The target was the copper-sensing transcriptional repressor CsoR from Bacillota.

Target sequence: MHEERQNIINRLNRIEGQIKGIRKMIEEENSCAEVMMQIAAVKAAVNRVGTVMFETHFRDCLEKAIAEGEDLDFVDDVMKMLSKYIS

Starting minibinder sequence: SRAERRRLFDSIASLLFRLMLEVPEALASESGFDARLAELDRAIRESARLARTSPFSRYYRIALRILRKIKRFLRKKVREIEREREREAA

In silico complex, binder last:
């Protein structure tokens, strides 16, 4: 639980460093292709944070549902949310 | 066990996330959808087997309910995509 939160924070700290690197590359007039490759890496890293957060949240919701009578309606809500996020 | 429950629920969450992130135009293809449906059907069959045979049968029954909800939602989503394609083709 605390380790999962710290893992997310560590990932965000790395992303912050990557964004600072991109800013420096632009200031140093690096090529568009080089900058775009680093932007793609940041996009992938942000998506991975989203994946970790989703899996943690889903597990927590499921544990609560099991403790509170196995009402699985939250699954329908999660699927609707993901569908809007992805489309 | 607590660890086994956690692994089961993580695997379900991972499957759901992959299916929803990979429901772009490529998933609407016959081969892409069939592969994802087959993966989901295998998980359903395995969970049904373990619900009858495992000392953790309660959790596998819960897994079945979740997997069936995912399957219904996925089928509905594919039908929506197919209707969209038919309108664009007309």
């Amino acid at each position: 639980m605390h380790e999962e939160r710290q893992n997310i924070i560590n990932r965000l700290n790395r992303i912050e460093g990557q964004i600072k690197g991109i800013r420096k590359m632009i200031e140093e007039e690096n090529s568009c292709a080089e900058v775009m490759m680093q932007i793609a890496a940041v996009k992938a890293a942000v998506n991975r944070v989203g994946t970790v957060m989703f899996e943690t949240h889903f597990r927590d919701c499921l544990e609560k549902a099991i403790a509170e009578g196995e009402d699985l309606d939250f699954v329908d809500d999660v699927m609707k949310m993901l569908s809007k996020y992805i489309s | 066990s607590r660890a086994e429950r956690r692994r089961l629920f993580d695997s379900i969450a991972s499957l759901l996330f992959r299916l929803m992130l990979e429901v772009p135009e490529a998933l609407a293809s016959e081969s892409g959808f069939d592969a994802r449906l087959a993966e989901l059907d295998r998980a359903i069959r395995e969970s049904a087997r373990l619900a009858r045979t495992s000392p953790f049968s309660r959790y596998y029954r819960i897994a079945l309910r979740i997997l069936r909800k995912i399957k219904r939602f996925l089928r509905k989503k594919v039908r929506e995509i197919e209707r969209e394609r038919e309108r664009e083709a007309a």

All structures and outcomes below were predicted computationally, and none was measured in a laboratory.

## Design 1

Asp10Asn + Leu21Arg + Arg58Gln was applied to the starting binder, the first reference. Asp10 and Arg58 had formed salt bridges with target Arg59 and Glu70, respectively, and Leu21 had rested against target Ile86. The modelled interface deteriorated, and the edits were dropped. The binder could not be placed reliably, possibly because two charge pairs were removed while a charge arrived beside a hydrophobic residue.

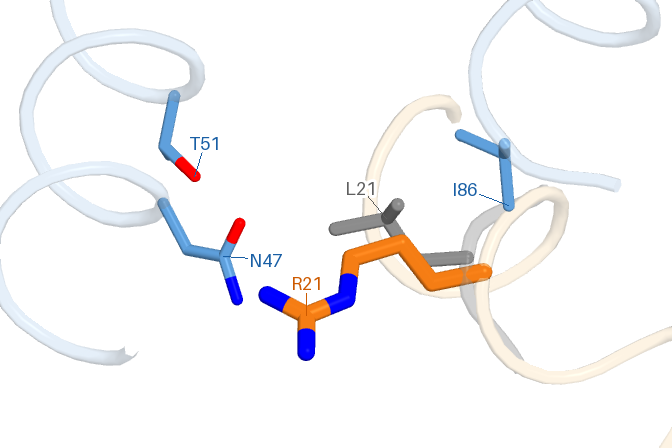
Leu21Arg is shown near target Asn47, Thr51 and Ile86, with the old side chain gray, the new one orange and target residues blue. Only one of the repeated predictions is pictured each time, with dashes for its possible hydrogen bonds; the text goes by what most predictions agree on, which may be fewer bonds.

## Design 2

The edits were Arg5Tyr + Phe9Leu + Ala13Val. Arg5 had paired with target Glu63, Phe9 had touched target Leu62 and Ile66, and Ala13 had met target Glu55 and Phe58. The modelled interface improved greatly, making this design the reference.

Tyr5 only grazed target Glu63, Leu9 lay against it, and Val13 contacted target Phe58 and Arg59. Binder Phe17 and Met20 both gained contact with target Phe58, while binder Ile12 and Leu16 lost contacts. Helix 1 may have settled more favorably around that aromatic ring, but no single edit could be credited.

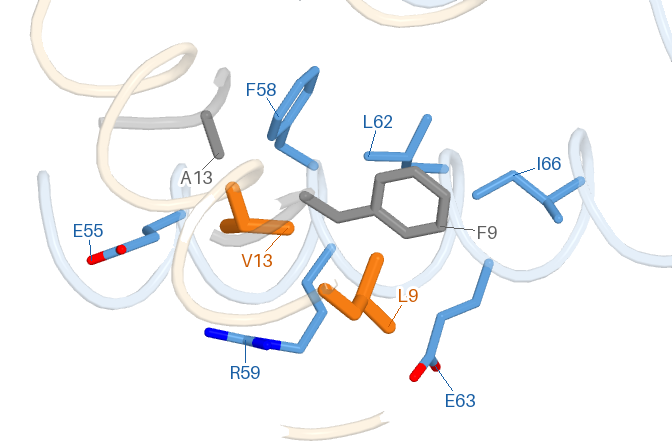
Phe9Leu + Ala13Val is shown near target Phe58, Arg59, Leu62 and Glu63, with the old binder superposed on the new pose.

## Design 3

In Val13Ala + Met20Ala + Glu86Ala, Val13 had touched target Phe58 and Arg59, Met20 had reached target Phe58, Val78 and Met79, and Glu86 had lacked a consistent partner. A large deterioration of the modelled interface followed, with no dependable placement. Loss of the long nonpolar methionine was a plausible cause, although it was not tested alone.

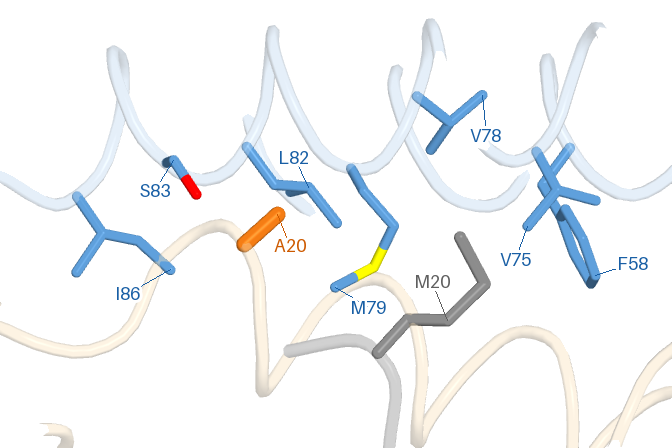
Met20Ala is shown near target Phe58, Val78 and Met79, with the variant superposed on the reference pose.

## Design 4

Leu21Met + Glu25Met + Ile62Lys changed two helix 1 residues that had contacted target Ile86, and a helix 3 isoleucine that had lain against target Ile66 and Leu72. The modelled interface deteriorated sharply, and the binder's position became uncertain. Placing a charged lysine against two aliphatic side chains may have contributed.

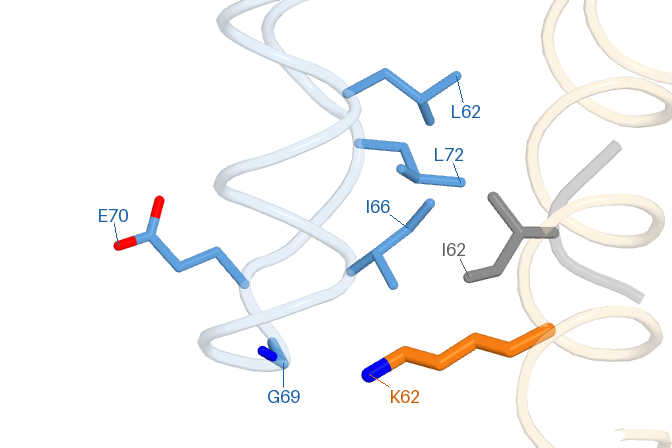
Ile62Lys is shown near target Ile66, Glu70 and Leu72, with the variant overlaid on the reference pose.

## Design 5

The single edit Asp10Tyr replaced the helix 1 aspartate that had formed a salt bridge with target Arg59. The modelled interface deteriorated greatly, and no reliable arrangement emerged. Tyrosine is bulkier and uncharged, so the result suggested that the charge pair mattered, that the ring fitted poorly, or both.

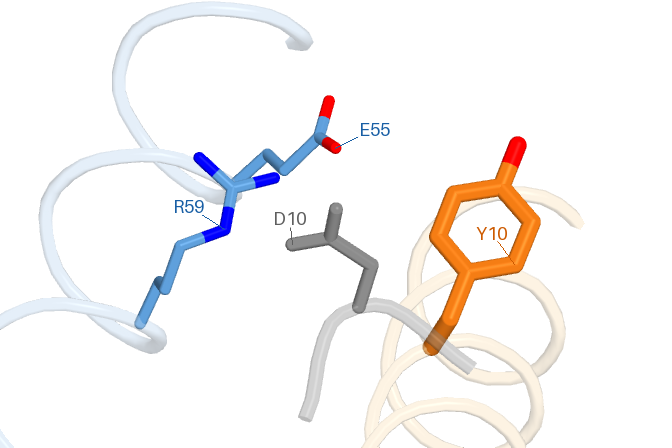
Asp10Tyr is shown beside target Glu55 and Arg59.

## Design 6

This design carried Leu9Arg + Val23Phe + Ile66Leu. Leu9 had touched target Glu63, Val23 had met target Met79, and binder Ile66 had sat against target Phe58, Leu72 and Val75. Deterioration of the modelled interface was severe, leaving no trustworthy contacts to inspect. Added charge, added bulk or altered branching could each have disturbed the fit of the helices.

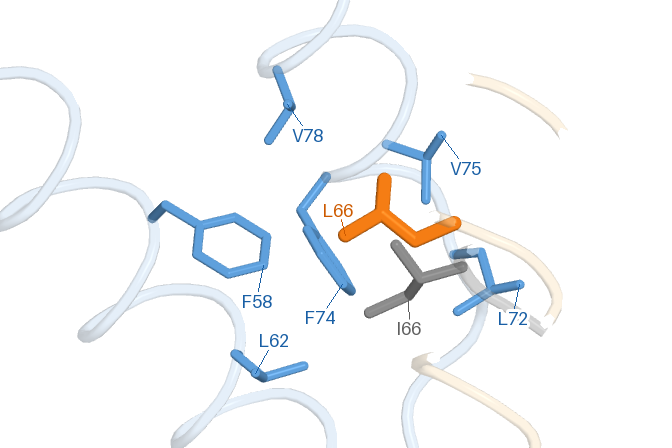
Ile66Leu is shown among target Phe58, Leu62, Leu72 and Val75.

## Design 7

Arg58Tyr altered a helix 3 residue that lay against target Ile66 in the reference. The modelled interface improved, and the edit was carried forward. Tyr58 made only marginal contact with that isoleucine, so the contacts did not explain the gain.

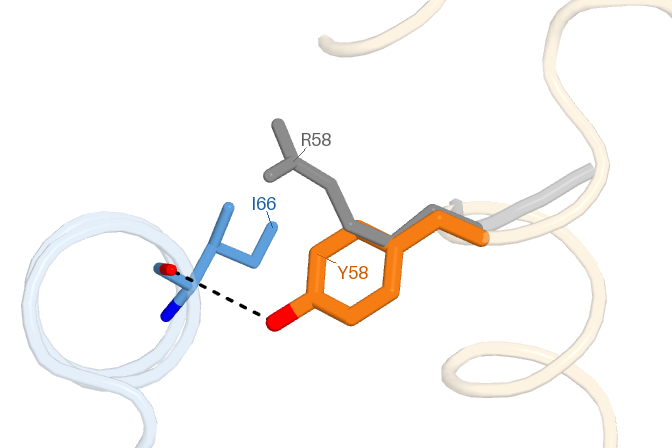
Arg58Tyr is shown beside target Ile66.

## Design 8

Ser11Ala + Val13Ile + Pro24Ala fell entirely within helix 1. Ser11 had lacked a regular partner, Val13 had touched target Phe58 and Arg59, and Pro24 had met target Met79, Leu82, Ser83 and Ile86. The modelled interface improved, and this design became the reference.

Ile13 additionally reached target Leu62, Ala24 kept target Leu82 and Ile86, and Ala11 remained unengaged. Binder Ala28 and Ile66 gained contact with target Ile86 and Leu62, respectively. Alanine suits a helix better than serine or proline does, so a more regular helix may have helped, although the edits were not separated.

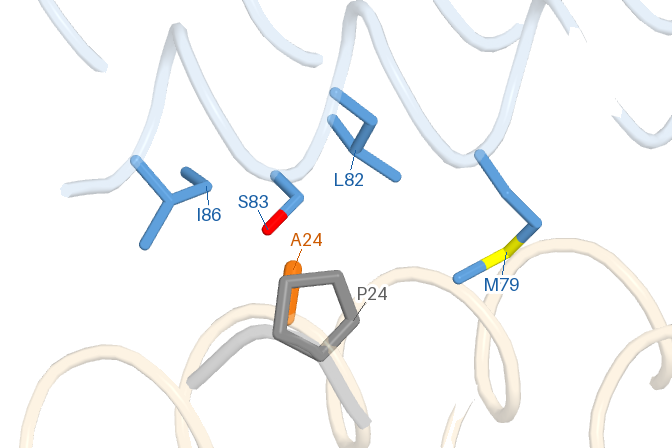
Pro24Ala is shown near target Met79, Leu82, Ser83 and Ile86.

## Design 9

Leu9Phe restored the starting residue at a helix 1 position that now touched target Ile66. The modelled interface was essentially unchanged, and the reference kept leucine. Phe9 reached target Leu62, Glu63 and Ile66, and binder Tyr58 gained a hydrogen bond to target Glu70. Either hydrophobic residue appeared adequate, with the extra contacts bringing no evident benefit.

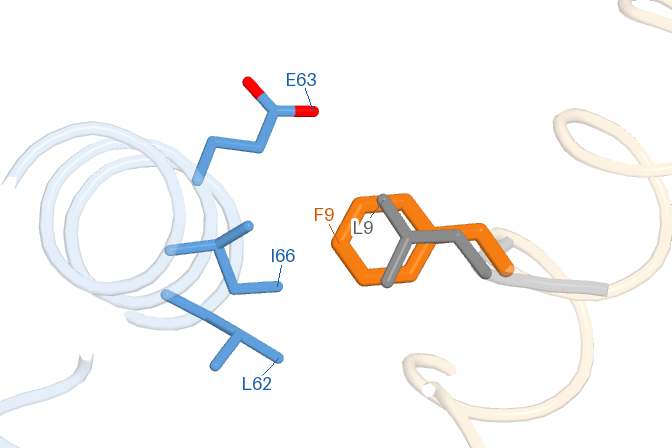
Leu9Phe is shown against target Leu62, Glu63 and Ile66.

## Design 10

The edits were Phe17Gln + Tyr59Val + Ile66Trp. Phe17 had contacted target Phe54, Glu55, Phe58 and Leu82, Tyr59 had touched target Ile66, and binder Ile66 had met target Leu62, Leu72 and Val75. The modelled interface deteriorated greatly, and placement was unreliable. Glutamine may have matched the aromatic patch poorly, and tryptophan may have crowded helix 3 against the target.

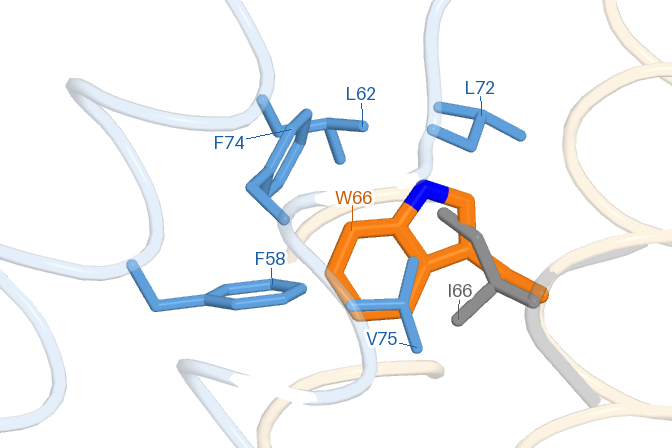
Ile66Trp is shown among target Phe58, Leu62, Leu72 and Val75.

## Design 11

In Ile13Tyr + Glu25Ser + Lys69Phe, Ile13 had contacted target Phe58, Arg59 and Leu62, and Glu25 had brushed target Ile86. Lys69, on helix 3, had lain along target Leu72 and Val75 while pairing with target Asp73 and Asp76. The modelled interface deteriorated sharply.

Tyr13 exchanged target Phe58 for Glu63, Ser25 still brushed target Ile86, and Phe69 only skimmed target Leu72 and Val75. Lysine offers a nonpolar stem and a charged tip, and losing that match to a mixed surface probably contributed.

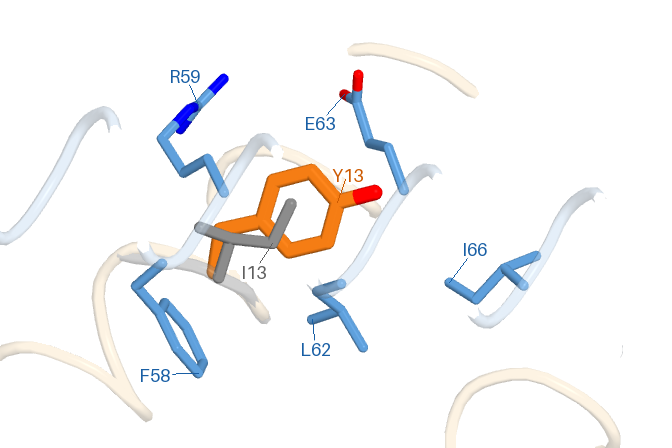
Ile13Tyr is shown near target Phe58, Arg59, Leu62 and Glu63.

## Design 12

Ile66Val shortened the helix 3 residue that had touched target Leu62, Leu72 and Val75. The modelled interface held about level, and the reference was retained. Of those partners, Val66 kept only Val75. A slightly smaller side chain with the same beta branching thus seemed sufficient.

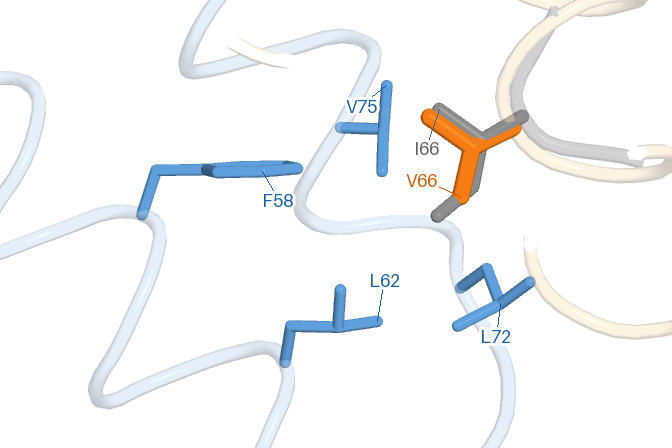
Ile66Val is shown with target Phe58, Leu62, Leu72 and Val75.

## Design 13

Arg6Met + Asp10Phe + Ala28Thr changed helix 1. Arg6 had paired with target Glu63 and Asp10 with target Arg59, each also lying near a like charge, while Ala28 had touched target Ile86. The modelled interface deteriorated. Met6 and Phe10 found no lasting partners, and Thr28 contacted target Ser87. Loss of the salt bridges was a likely cause, consistent with Design 5.

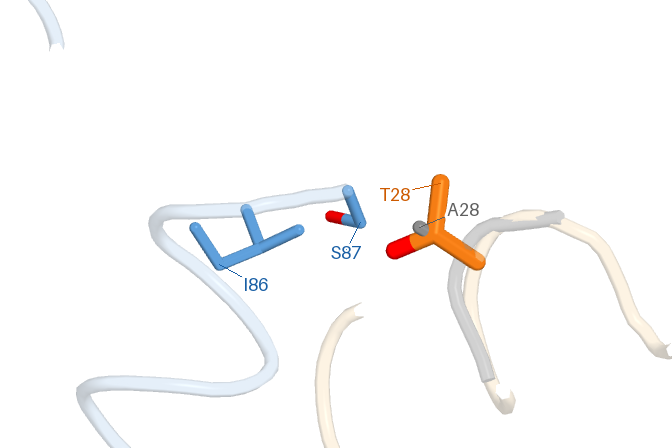
Ala28Thr is shown beside target Ile86 and Ser87.

## Design 14

This design combined Arg6Trp + Phe17Leu + Val23Thr. Arg6 had paired with target Glu63, Phe17 had met target Phe54, Glu55, Phe58 and Leu82, and Val23 had touched target Met79. A deterioration of the modelled interface resulted. Trp6 made no persistent contact and Leu17 lost target Phe54 and Leu82, whereas Thr23 kept its partner. The missing salt bridge, the reduced hydrophobic coverage or both may have been responsible.

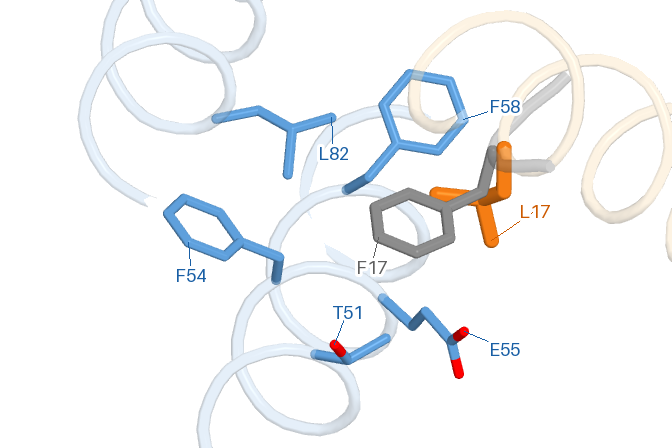
Phe17Leu is shown near target Phe54, Glu55, Phe58 and Leu82.

## Design 15

Ile13Ala trimmed the helix 1 side chain that had contacted target Phe58, Arg59 and Leu62. The modelled interface stayed about the same, and isoleucine remained in the reference. Ala13 touched only target Arg59, but binder Ser14 gained a hydrogen bond to that arginine and binder Leu9 reached target Glu63, perhaps compensating. This tolerance of alanine pointed toward Met20Ala as the costlier edit in Design 3, although the backgrounds differed.

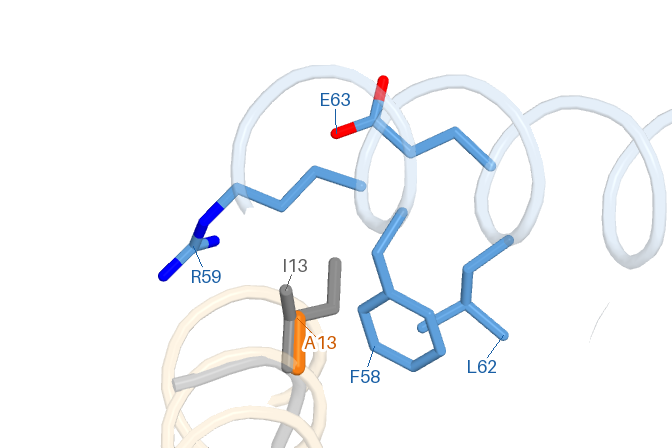
Ile13Ala is shown with target Phe58, Arg59, Leu62 and Glu63.

## Design 16

The edits were Ile13Gln + Met20Tyr + Ile66Trp. Ile13 had touched target Phe58, Arg59 and Leu62; Met20, target Phe58, Val78 and Met79; and binder Ile66, target Leu62, Leu72 and Val75. The modelled interface deteriorated severely, and the complex could not be modelled with confidence. Rigid rings may have overfilled sites suited to slimmer side chains. Ile66Trp also featured in Design 10 but was never tested alone.

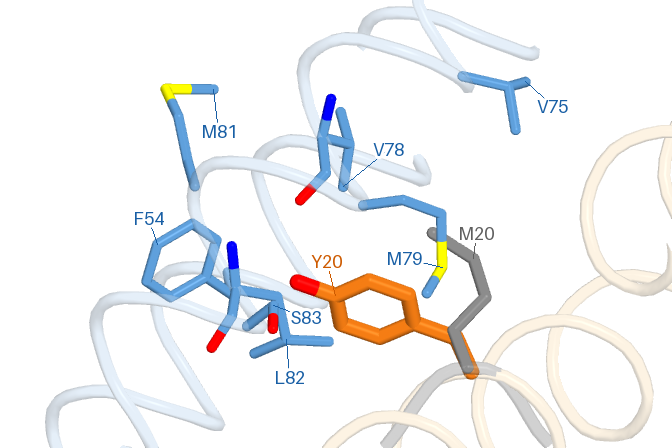
Met20Tyr is shown near target Phe54, Val78, Met79 and Leu82, with the variant superposed on the reference pose.

## Design 17

In Tyr5Arg + Ile13Ala + Ser14Asp, Tyr5 had lacked a stable partner, Ile13 had met target Phe58, Arg59 and Leu62, and Ser14 had grazed target Glu55 and Arg59. No appreciable change in the modelled interface followed, and the reference stood. Arg5 was unengaged, and Ala13 kept only target Arg59. Asp14 formed a salt bridge with that arginine but approached target Glu55, so attraction and repulsion may have cancelled.

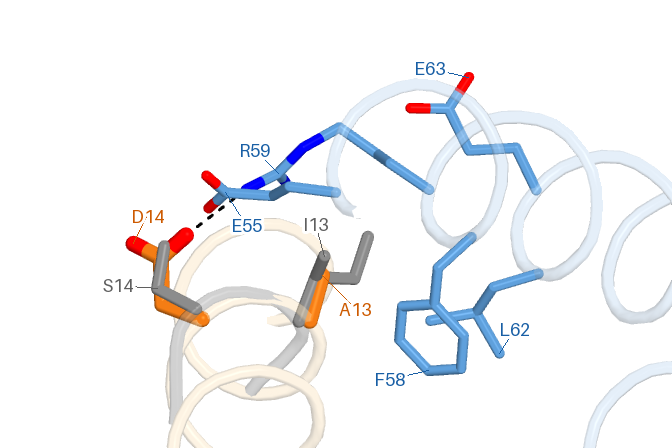
Ile13Ala + Ser14Asp is shown near target Glu55, Phe58, Arg59 and Leu62.

## Design 18

Ile13Tyr + Ser14His + Phe17Lys altered the middle of helix 1. Ile13 had contacted target Phe58, Arg59 and Leu62, Ser14 had brushed target Glu55 and Arg59, and Phe17 had covered target Phe54, Glu55, Phe58 and Leu82. The modelled interface deteriorated.

Tyr13 kept the isoleucine's partners and hydrogen-bonded to the backbone of target Glu55, while His14 had no regular contact. Lys17 formed a salt bridge with target Glu55 but lost target Phe58 and Leu82. The new polar interactions apparently did not make up for the lost aromatic packing.

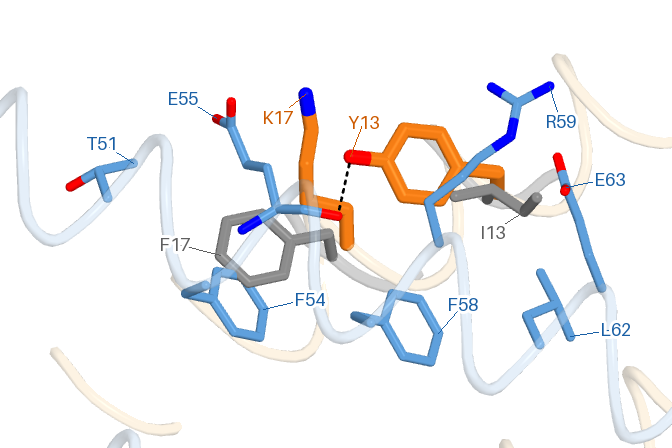
Ile13Tyr + Phe17Lys is shown near target Phe54, Glu55, Phe58 and Arg59.

## Design 19

Arg36Gln changed a helix 2 residue with no sustained target contact. The modelled interface was effectively unaltered, and the edit was not kept. Gln36 likewise found no partner, as expected for a position outside the interface.

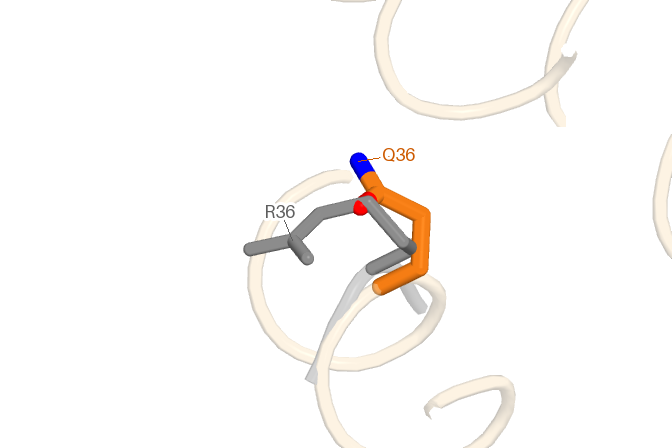
Arg36Gln is shown with no target residue close enough to be drawn.

## Overall best design and target preferences

Design 8 was the best overall, with a confidently modelled interface that was greatly improved over the start. It carried Arg5Tyr + Phe9Leu + Ser11Ala + Ala13Ile + Pro24Ala + Arg58Tyr, accumulated through Designs 2, 7 and 8.

Final sequence: SRAEYRRLLDAIISLLFRLMLEVAEALASESGFDARLAELDRAIRESARLARTSPFSYYYRIALRILRKIKRFLRKKVREIEREREREAA

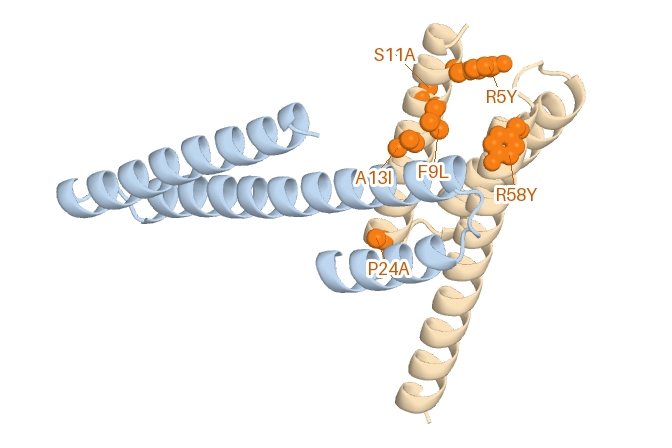
The final complex is shown with the target pale blue, the binder pale orange and side chains that differ from the start as orange spheres.

The predictions favored a hydrophobic face on binder helices 1 and 3, bordered by complementary charges. On helix 1, they favored aromatic Phe17 against target Phe54, Phe58 and Leu82, and flexible Met20 against target Phe58, Val78 and Met79. Binder Leu21, Ala24 and Ala28 covered target Ile86. On helix 3, branched aliphatic residues at positions 62 and 66 suited the patch of target Leu62, Ile66, Leu72 and Val75. The favored charges were binder Asp10 opposite target Arg59, binder Arg6 opposite target Glu63, and binder Lys69 opposite target Asp73 and Asp76. Of these charges, only Asp10 was tested by a single edit.

Tyrosine was favored over arginine at binder position 58, for reasons the contacts left unclear. Position 9 accepted leucine or phenylalanine, position 13 isoleucine or alanine, and position 66 isoleucine or valine, so more contacts did not necessarily mean a better model.

Mostly on the evidence of combined edits, the predictions disfavored removing the bordering salt bridges, replacing binder Phe17 with smaller or polar residues, truncating Met20, introducing positive charge at binder positions 21 or 62, and placing large rings at binder positions 20 or 66.